# Mutating a minibinder against a Jannaschia beta/gamma crystallin

The target is a beta/gamma crystallin from Jannaschia, possibly one domain of the full protein. Its site spans several strands and loops, mixing hydrophobic side chains with charges of both signs.

Target sequence: MHSFLTYPLLVSLTLFAAPAFAERTMTADEFAQMVTGKTLYFNRFGEAFGAEQYFDDKRVIWAFENGQCQRGIWFENAAGEICFIYDNDPGSQCWNFLEGDGGEYRARLAGADPSQDLVTRKIGTDALDCPLPDLGV

Starting binder, 71 residues: MIKELKDAVYNVGYSLLVKNGDKMSPESFQKIMYASDYALDKLSEAEKSGDYTEEELEELVEEFLEVVEEN

The two are predicted to dock like this:
Amino acid sequence: MHSFLTYPLLVSLTLFAAPAFAERTMTADEFAQMVTGKTLYFNRFGEAFGAEQYFDDKRVIWAFENGQCQRGIWFENAAGEICFIYDNDPGSQCWNFLEGDGGEYRARLAGADPSQDLVTRKIGTDALDCPLPDLGV
Amino acid sequence: MIKELKDAVYNVGYSLLVKNGDKMSPESFQKIMYASDYALDKLSEAEKSGDYTEEELEELVEEFLEVVEEN
Repeated sequence: MHSFLTYPLLVSLTLFAAPAFAERTMTADEFAQMVTGKTLYFNRFGEAFGAEQYFDDKRVIWAFENGQCQRGIWFENAAGEICFIYDNDPGSQCWNFLEGDGGEYRARLAGADPSQDLVTRKIGTDALDCPLPDLGV
Repeated sequence: MIKELKDAVYNVGYSLLVKNGDKMSPESFQKIMYASDYALDKLSEAEKSGDYTEEELEELVEEFLEVVEEN
């Protein structure tokens, strides 16, 4: 007398999982086409966080809001993630770049909670000022 | 010719950093990255201006390669 009637209803509820959505992960080619020659300005937690300028040879300049900057490159890893290395950090950071409804772009560190996303605030063509830091090189 | 030199600098410098960066000293990592950036910046300036000699480009690339080999 244990009711099997509840299991068919649970199976029916799983069919609600199909609204089409919202954001999708960009391929490295889509990412390159979107960013090359531009400077993207990012918010994190709803506040201005930094900006990154993208060159046509996969080089980048990142500038924090406090004016400190770093030079680096991006590349695609085997998982299709967009990875960055910077002059002050030998370790790579890998991200998923997401295109949402209305053309909003987000960067999500691989494995991170979406609440920590960088969200584009502005896209422009201004150059960032990041001179090579060591005159004694 | 400059495009090919830029590709060579990228492949020797940055590809090495991507593959081996976590096994390098921080000093070697920075030196190779700065030398790569400097060479690519100068090659891009030369490409845009057209104001260069082949000797200047050869010296630029040789200086870059010396940094890579020493680090």

The binder's first helix lies against target I73 and F75. Its second runs past target I85, the arginines R59 and R71, and loops bearing D87, L132 and P133. All structures and effects on binding come from a computer model's assessment of the interface, not from measurements.

## Round 1: Q30K

What does Q30K, in the binder's second helix, do?

Prediction: Predicted binding is improved. Q30 hydrogen-bonds to the backbone of target D87, whereas K30 rests against that residue. A positive charge near the aspartate may outweigh losing both this bond and the salt bridge from binder D41 to target R71. Q30K joins the baseline.

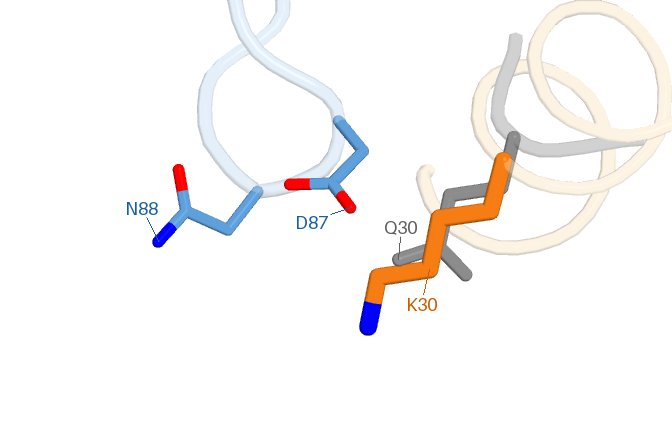
Q30K beside target D87 and N88, with the old side chain gray, the new one orange and target residues blue. Dashes in these pictures mark polar contacts in a single prediction; only those that persist from model to model count as bonds in the text.

## Round 2: Y34E

How does Y34E, one helical turn along, fare?

Prediction: Predicted binding is greatly reduced. Y34 hydrogen-bonds to target D87 and lies against D87, L132, P133 and L135. Glutamate removes the ring and may repel D87, but the mutant cannot be placed reliably, so its contacts are unknown. Y34 stays.

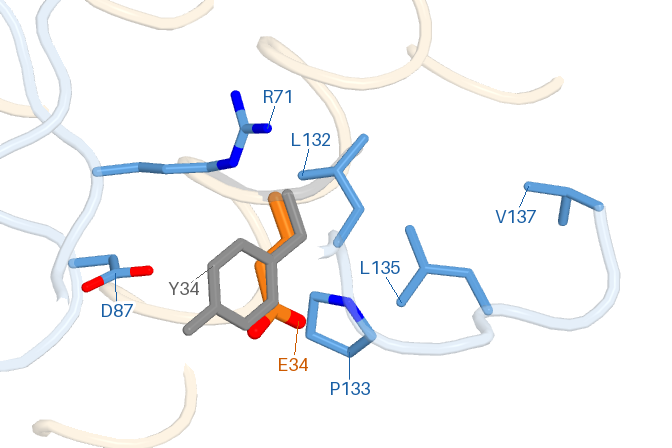
Y34E with target D87, L132, P133 and L135.

## Round 3: K30T

What if K30T swaps the lysine for a short, neutral side chain?

Prediction: The mutation weakens predicted binding. T30 recovers the hydrogen bond to the backbone of target D87, and binder D41 again pairs with target R71. Both glutamine and threonine trail lysine, suggesting that charge matters more here than those bonds. K30 is retained.

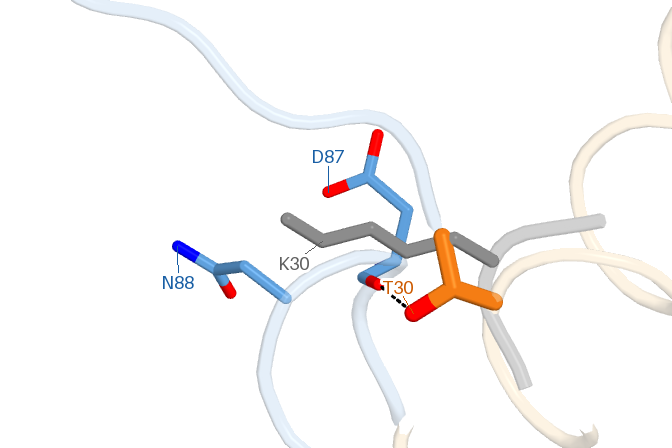
K30T beside target D87 and N88.

## Round 4: Y34F

What happens when Y34F removes only the hydroxyl?

Prediction: Predicted binding is weaker, and the baseline stands. F34 still touches target D87 and P133 but loses the hydrogen bond and the contacts with L132 and L135. Binder D37 also loses its salt bridge to target R71. The hydroxyl may help seat the ring.

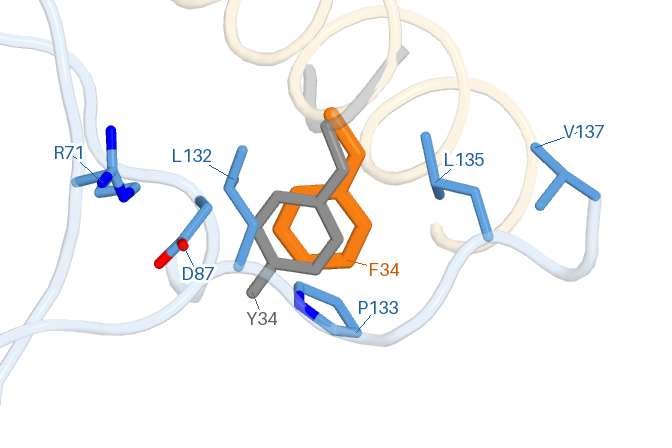
Y34F among target R71, D87, L132, P133 and L135.

## Round 5: Y34K

How does a positive charge at this position, Y34K, compare?

Prediction: Predicted binding falls sharply, so tyrosine remains. No dependable bound arrangement emerges for the mutant. Lysine could in principle pair with target D87, but it probably cannot replace the ring's broad contact with target L132 and P133.

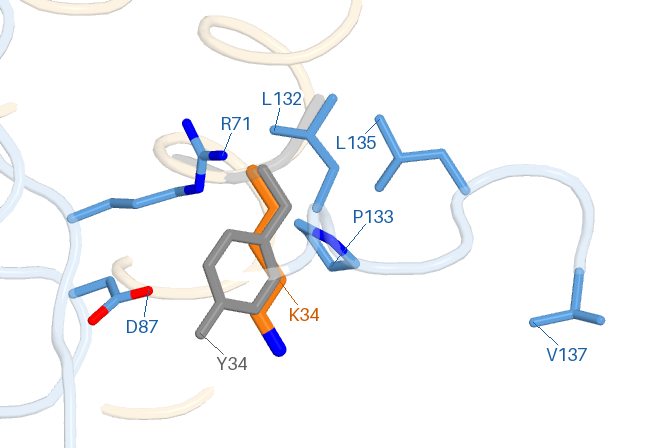
Y34K near target D87, L132, P133 and L135.

## Round 6: D37A

What follows when D37A trims an acidic side chain in the second helix?

Prediction: Predicted binding is reduced. A37 keeps the contact with target L132 but cannot form the aspartate's salt bridges to target R59 and R71. New contacts, from binder K6 to target D56 and binder L40 to target D57, apparently do not compensate. The mutation is dropped.

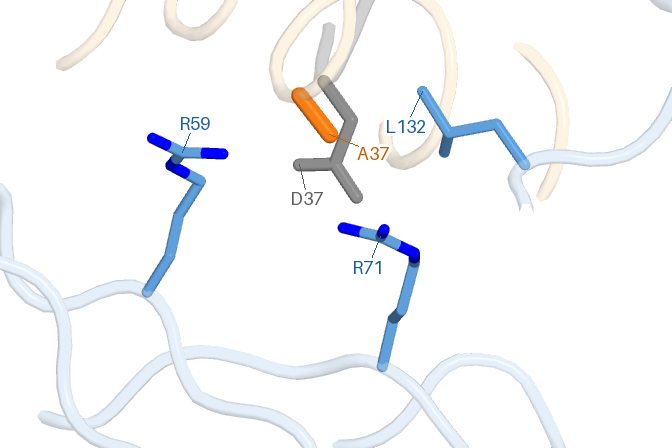
D37A with target R59, R71 and L132.

## Round 7: D22N

Does D22N, which removes a charge from the first helix, matter?

Prediction: Predicted binding is essentially unchanged. D22 only grazes target P90, while N22 hydrogen-bonds to the backbone of target G91. At the interface's edge, such a bond may merely replace one with water. The baseline keeps D22.

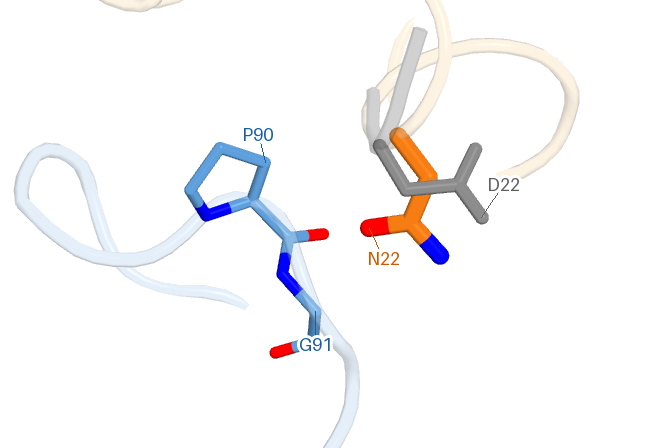
D22N beside target P90 and G91.

## Round 8: M33N

What is the effect of M33N in the second helix?

Prediction: Predicted binding is far weaker. M33 nestles against target G72, I85, Y86 and D87, whereas the mutant's placement is uncertain. Asparagine is probably too short and polar to cover that surface, and M33 stays.

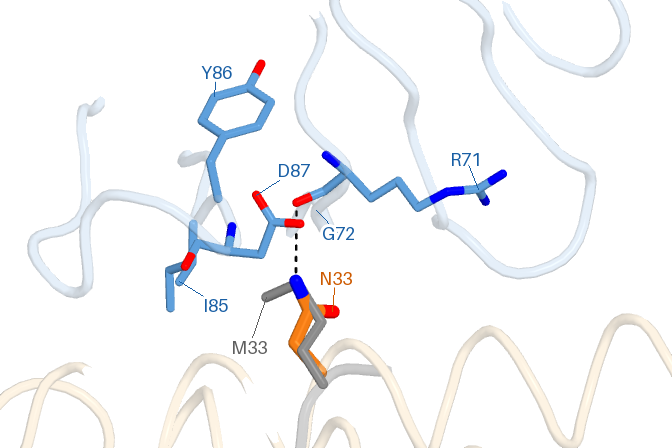
M33N among target G72, I85, Y86 and D87.

## Round 9: Y34T

What about Y34T, which offers a hydroxyl on a smaller side chain?

Prediction: A large drop in predicted binding rules it out. The modelled complex is too uncertain to read. Threonine's hydroxyl sits close to the helix backbone, and it presumably lacks tyrosine's reach toward target D87 and P133.

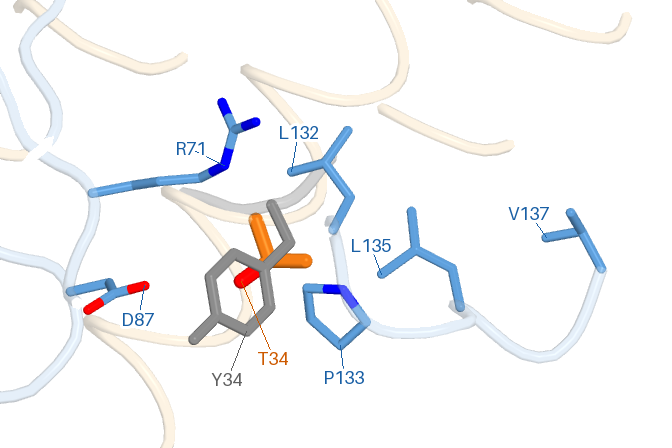
Y34T with target D87, L132, P133 and L135.

## Round 10: S36T

What comes of adding a methyl group to the second helix with S36T?

Prediction: Predicted binding is much stronger, and S36T enters the baseline. Neither serine nor threonine touches the target consistently, so the contacts do not explain the gain. An effect on the binder's own packing is one possibility.

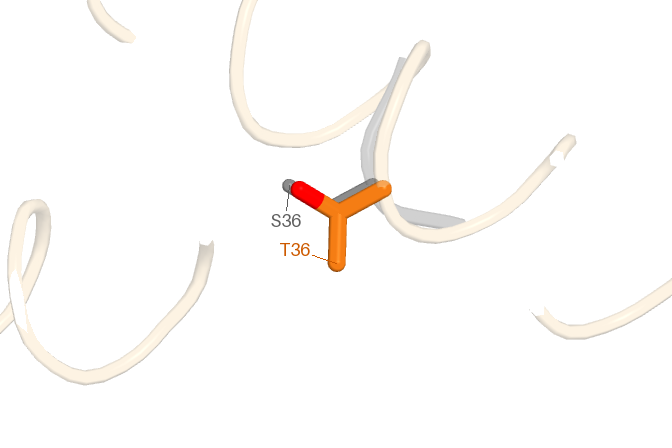
S36T, with no target residue close enough to be drawn.

## Round 11: D37E

How does D37E, which lengthens the acidic side chain, perform?

Prediction: It leaves predicted binding about the same. Like the aspartate, E37 forms salt bridges with target R59 and R71 and touches L132. Some packing shifts elsewhere, but the preserved charge pairing may account for the tie. D37E is not carried forward.

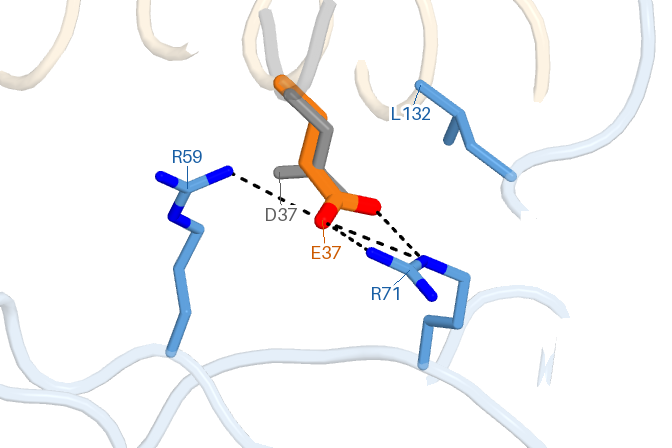
D37E beside target R59, R71 and L132.

## Round 12: Y34L

What if Y34L replaces the ring with a branched hydrocarbon?

Prediction: Predicted binding is greatly reduced, and Y34 is kept. L34 touches target D87 and L135 but gives up the hydrogen bond to D87 and the packing against L132 and P133. Hydrophobicity alone seems insufficient here.

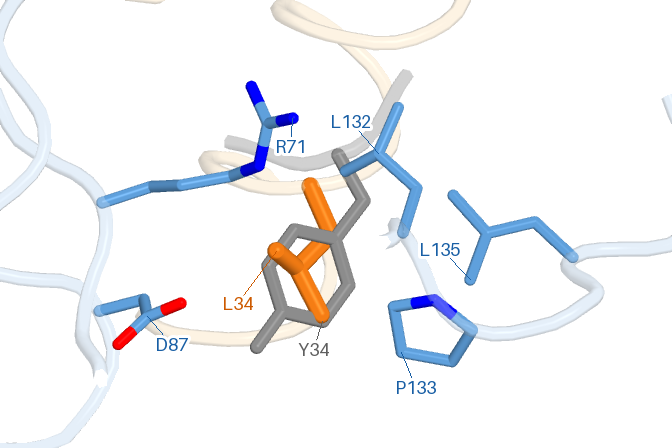
Y34L among target D87, L132, P133 and L135.

## Round 13: V18Q

How does the design respond to V18Q in the first helix?

Prediction: Predicted binding becomes much weaker. V18 sits against target F75, and Q18 reaches both I73 and F75. Despite the added contact, placing a polar amide against hydrophobic side chains probably costs favorable interactions with water. Valine remains.

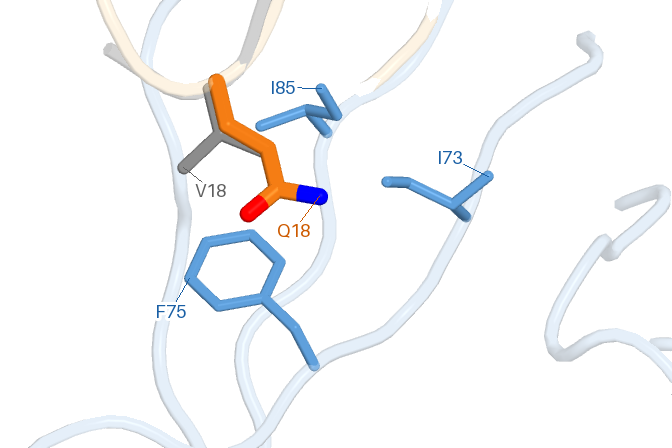
V18Q with target I73, F75 and I85.

## Round 14: Y38E

What does Y38E, another tyrosine-to-glutamate swap in the second helix, bring?

Prediction: Predicted binding holds roughly steady. Y38 leans on target L132, which E38 hardly reaches, so this packing appears dispensable. The baseline retains Y38.

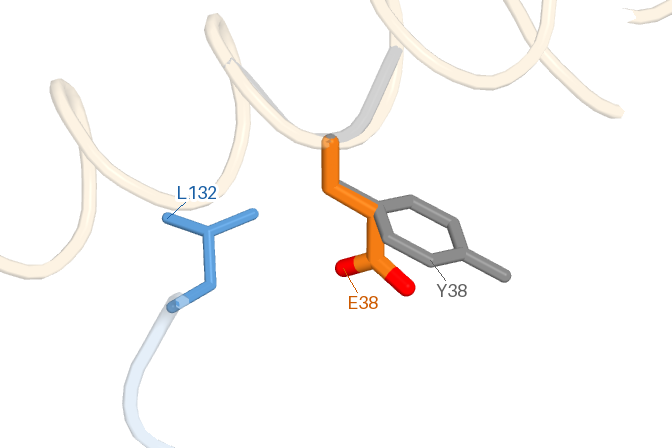
Y38E beside target L132.

## Round 15: D37H

What happens when D37H exchanges the carboxylate for an imidazole ring?

Prediction: Predicted binding is greatly improved, and D37H is adopted. The salt bridges to target R59 and R71 give way to packing against both arginines, while contact with target L132 persists. H37 also hydrogen-bonds to R71 and the backbone of target G72. This mix of packing and polar bonding may be what alanine lacks.

Elsewhere, binder K6 gains salt bridges to target D56 and D57, and binder Y14 leaves target R59 and I73, so the gain may not be wholly local.

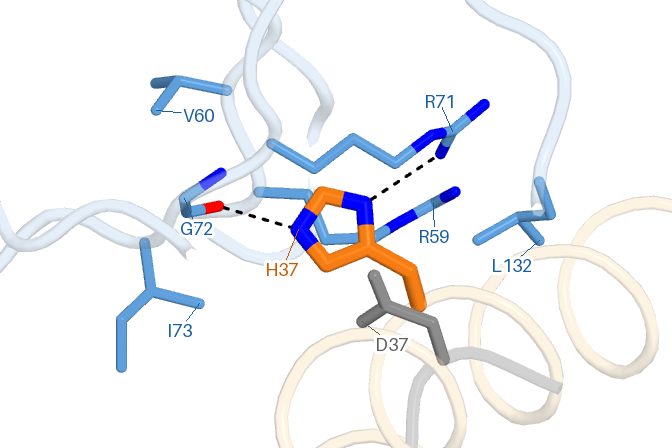
D37H among target R59, R71, G72 and L132.

## Round 16: L40H

How does histidine fare one turn further on, in L40H?

Prediction: Predicted binding drops steeply, so L40 stays. Both side chains lie against target D57 and R59, and H40 adds a hydrogen bond to D57. However, D57 loses its salt bridge with binder K6 and its hydrogen bond with binder S44, suggesting that histidine displaces more useful partners.

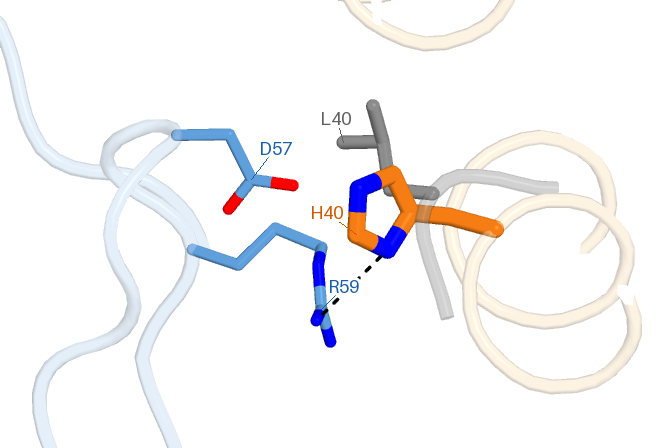
L40H with target D57 and R59.

## Round 17: Y10R

What results from Y10R in the first helix?

Prediction: Predicted binding is weaker. Y10 lies against target K58 and I73 and hydrogen-bonds to the backbone of W74, whereas R10 touches target D57 instead. Binder Y14 shifts from target F75 to D57 and I73, and binder L17 also meets I73. These contacts apparently do not replace the tyrosine's fit along the strands, and Y10 is kept.

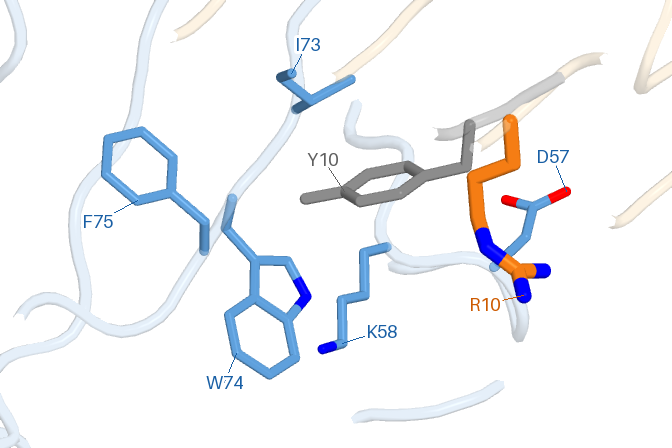
Y10R near target D57, K58, I73, W74 and F75.

## The design with Q30K, S36T and D37H

The best design carries these three mutations, and its predicted binding is far stronger than the starting binder's, with a confidently modelled interface.

Final binder: MIKELKDAVYNVGYSLLVKNGDKMSPESFKKIMYATHYALDKLSEAEKSGDYTEEELEELVEEFLEVVEEN

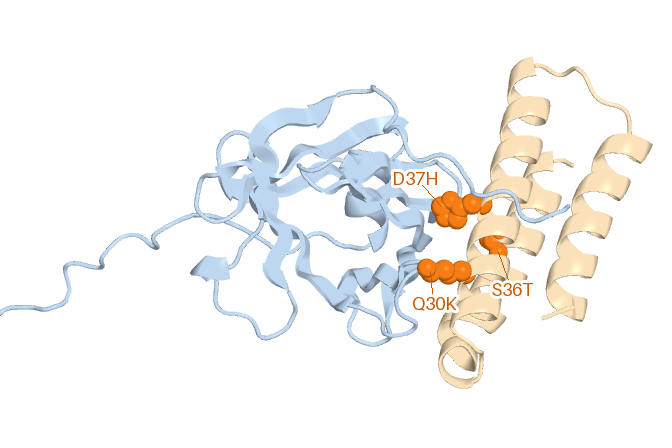
The final complex, with the target pale blue, the binder pale orange and the mutated side chains as orange spheres.

## What does this target want from a binder?

The predictions favor a second helix built around binder M33, Y34 and H37. Methionine covers the surface near target I85. Tyrosine spans target D87 and the loop at P133; phenylalanine is the least damaging substitute tried, and every non-aromatic one costs much more. At position 37, histidine is preferred over either acid, even beside two target arginines. Lysine is favored at binder position 30, near target D87, and threonine at 36, for reasons the contacts do not reveal.

On the first helix, the predictions favor keeping Y10 against the target's strands and hydrophobic V18 against target F75. Binder positions 22 and 38 tolerate the mutations tried.

The changes to avoid are polar amides at binder positions 18 and 33, arginine at 10, alanine at 37 and histidine in place of L40. An added hydrogen bond is no guarantee of stronger predicted binding, especially when it disturbs existing contacts.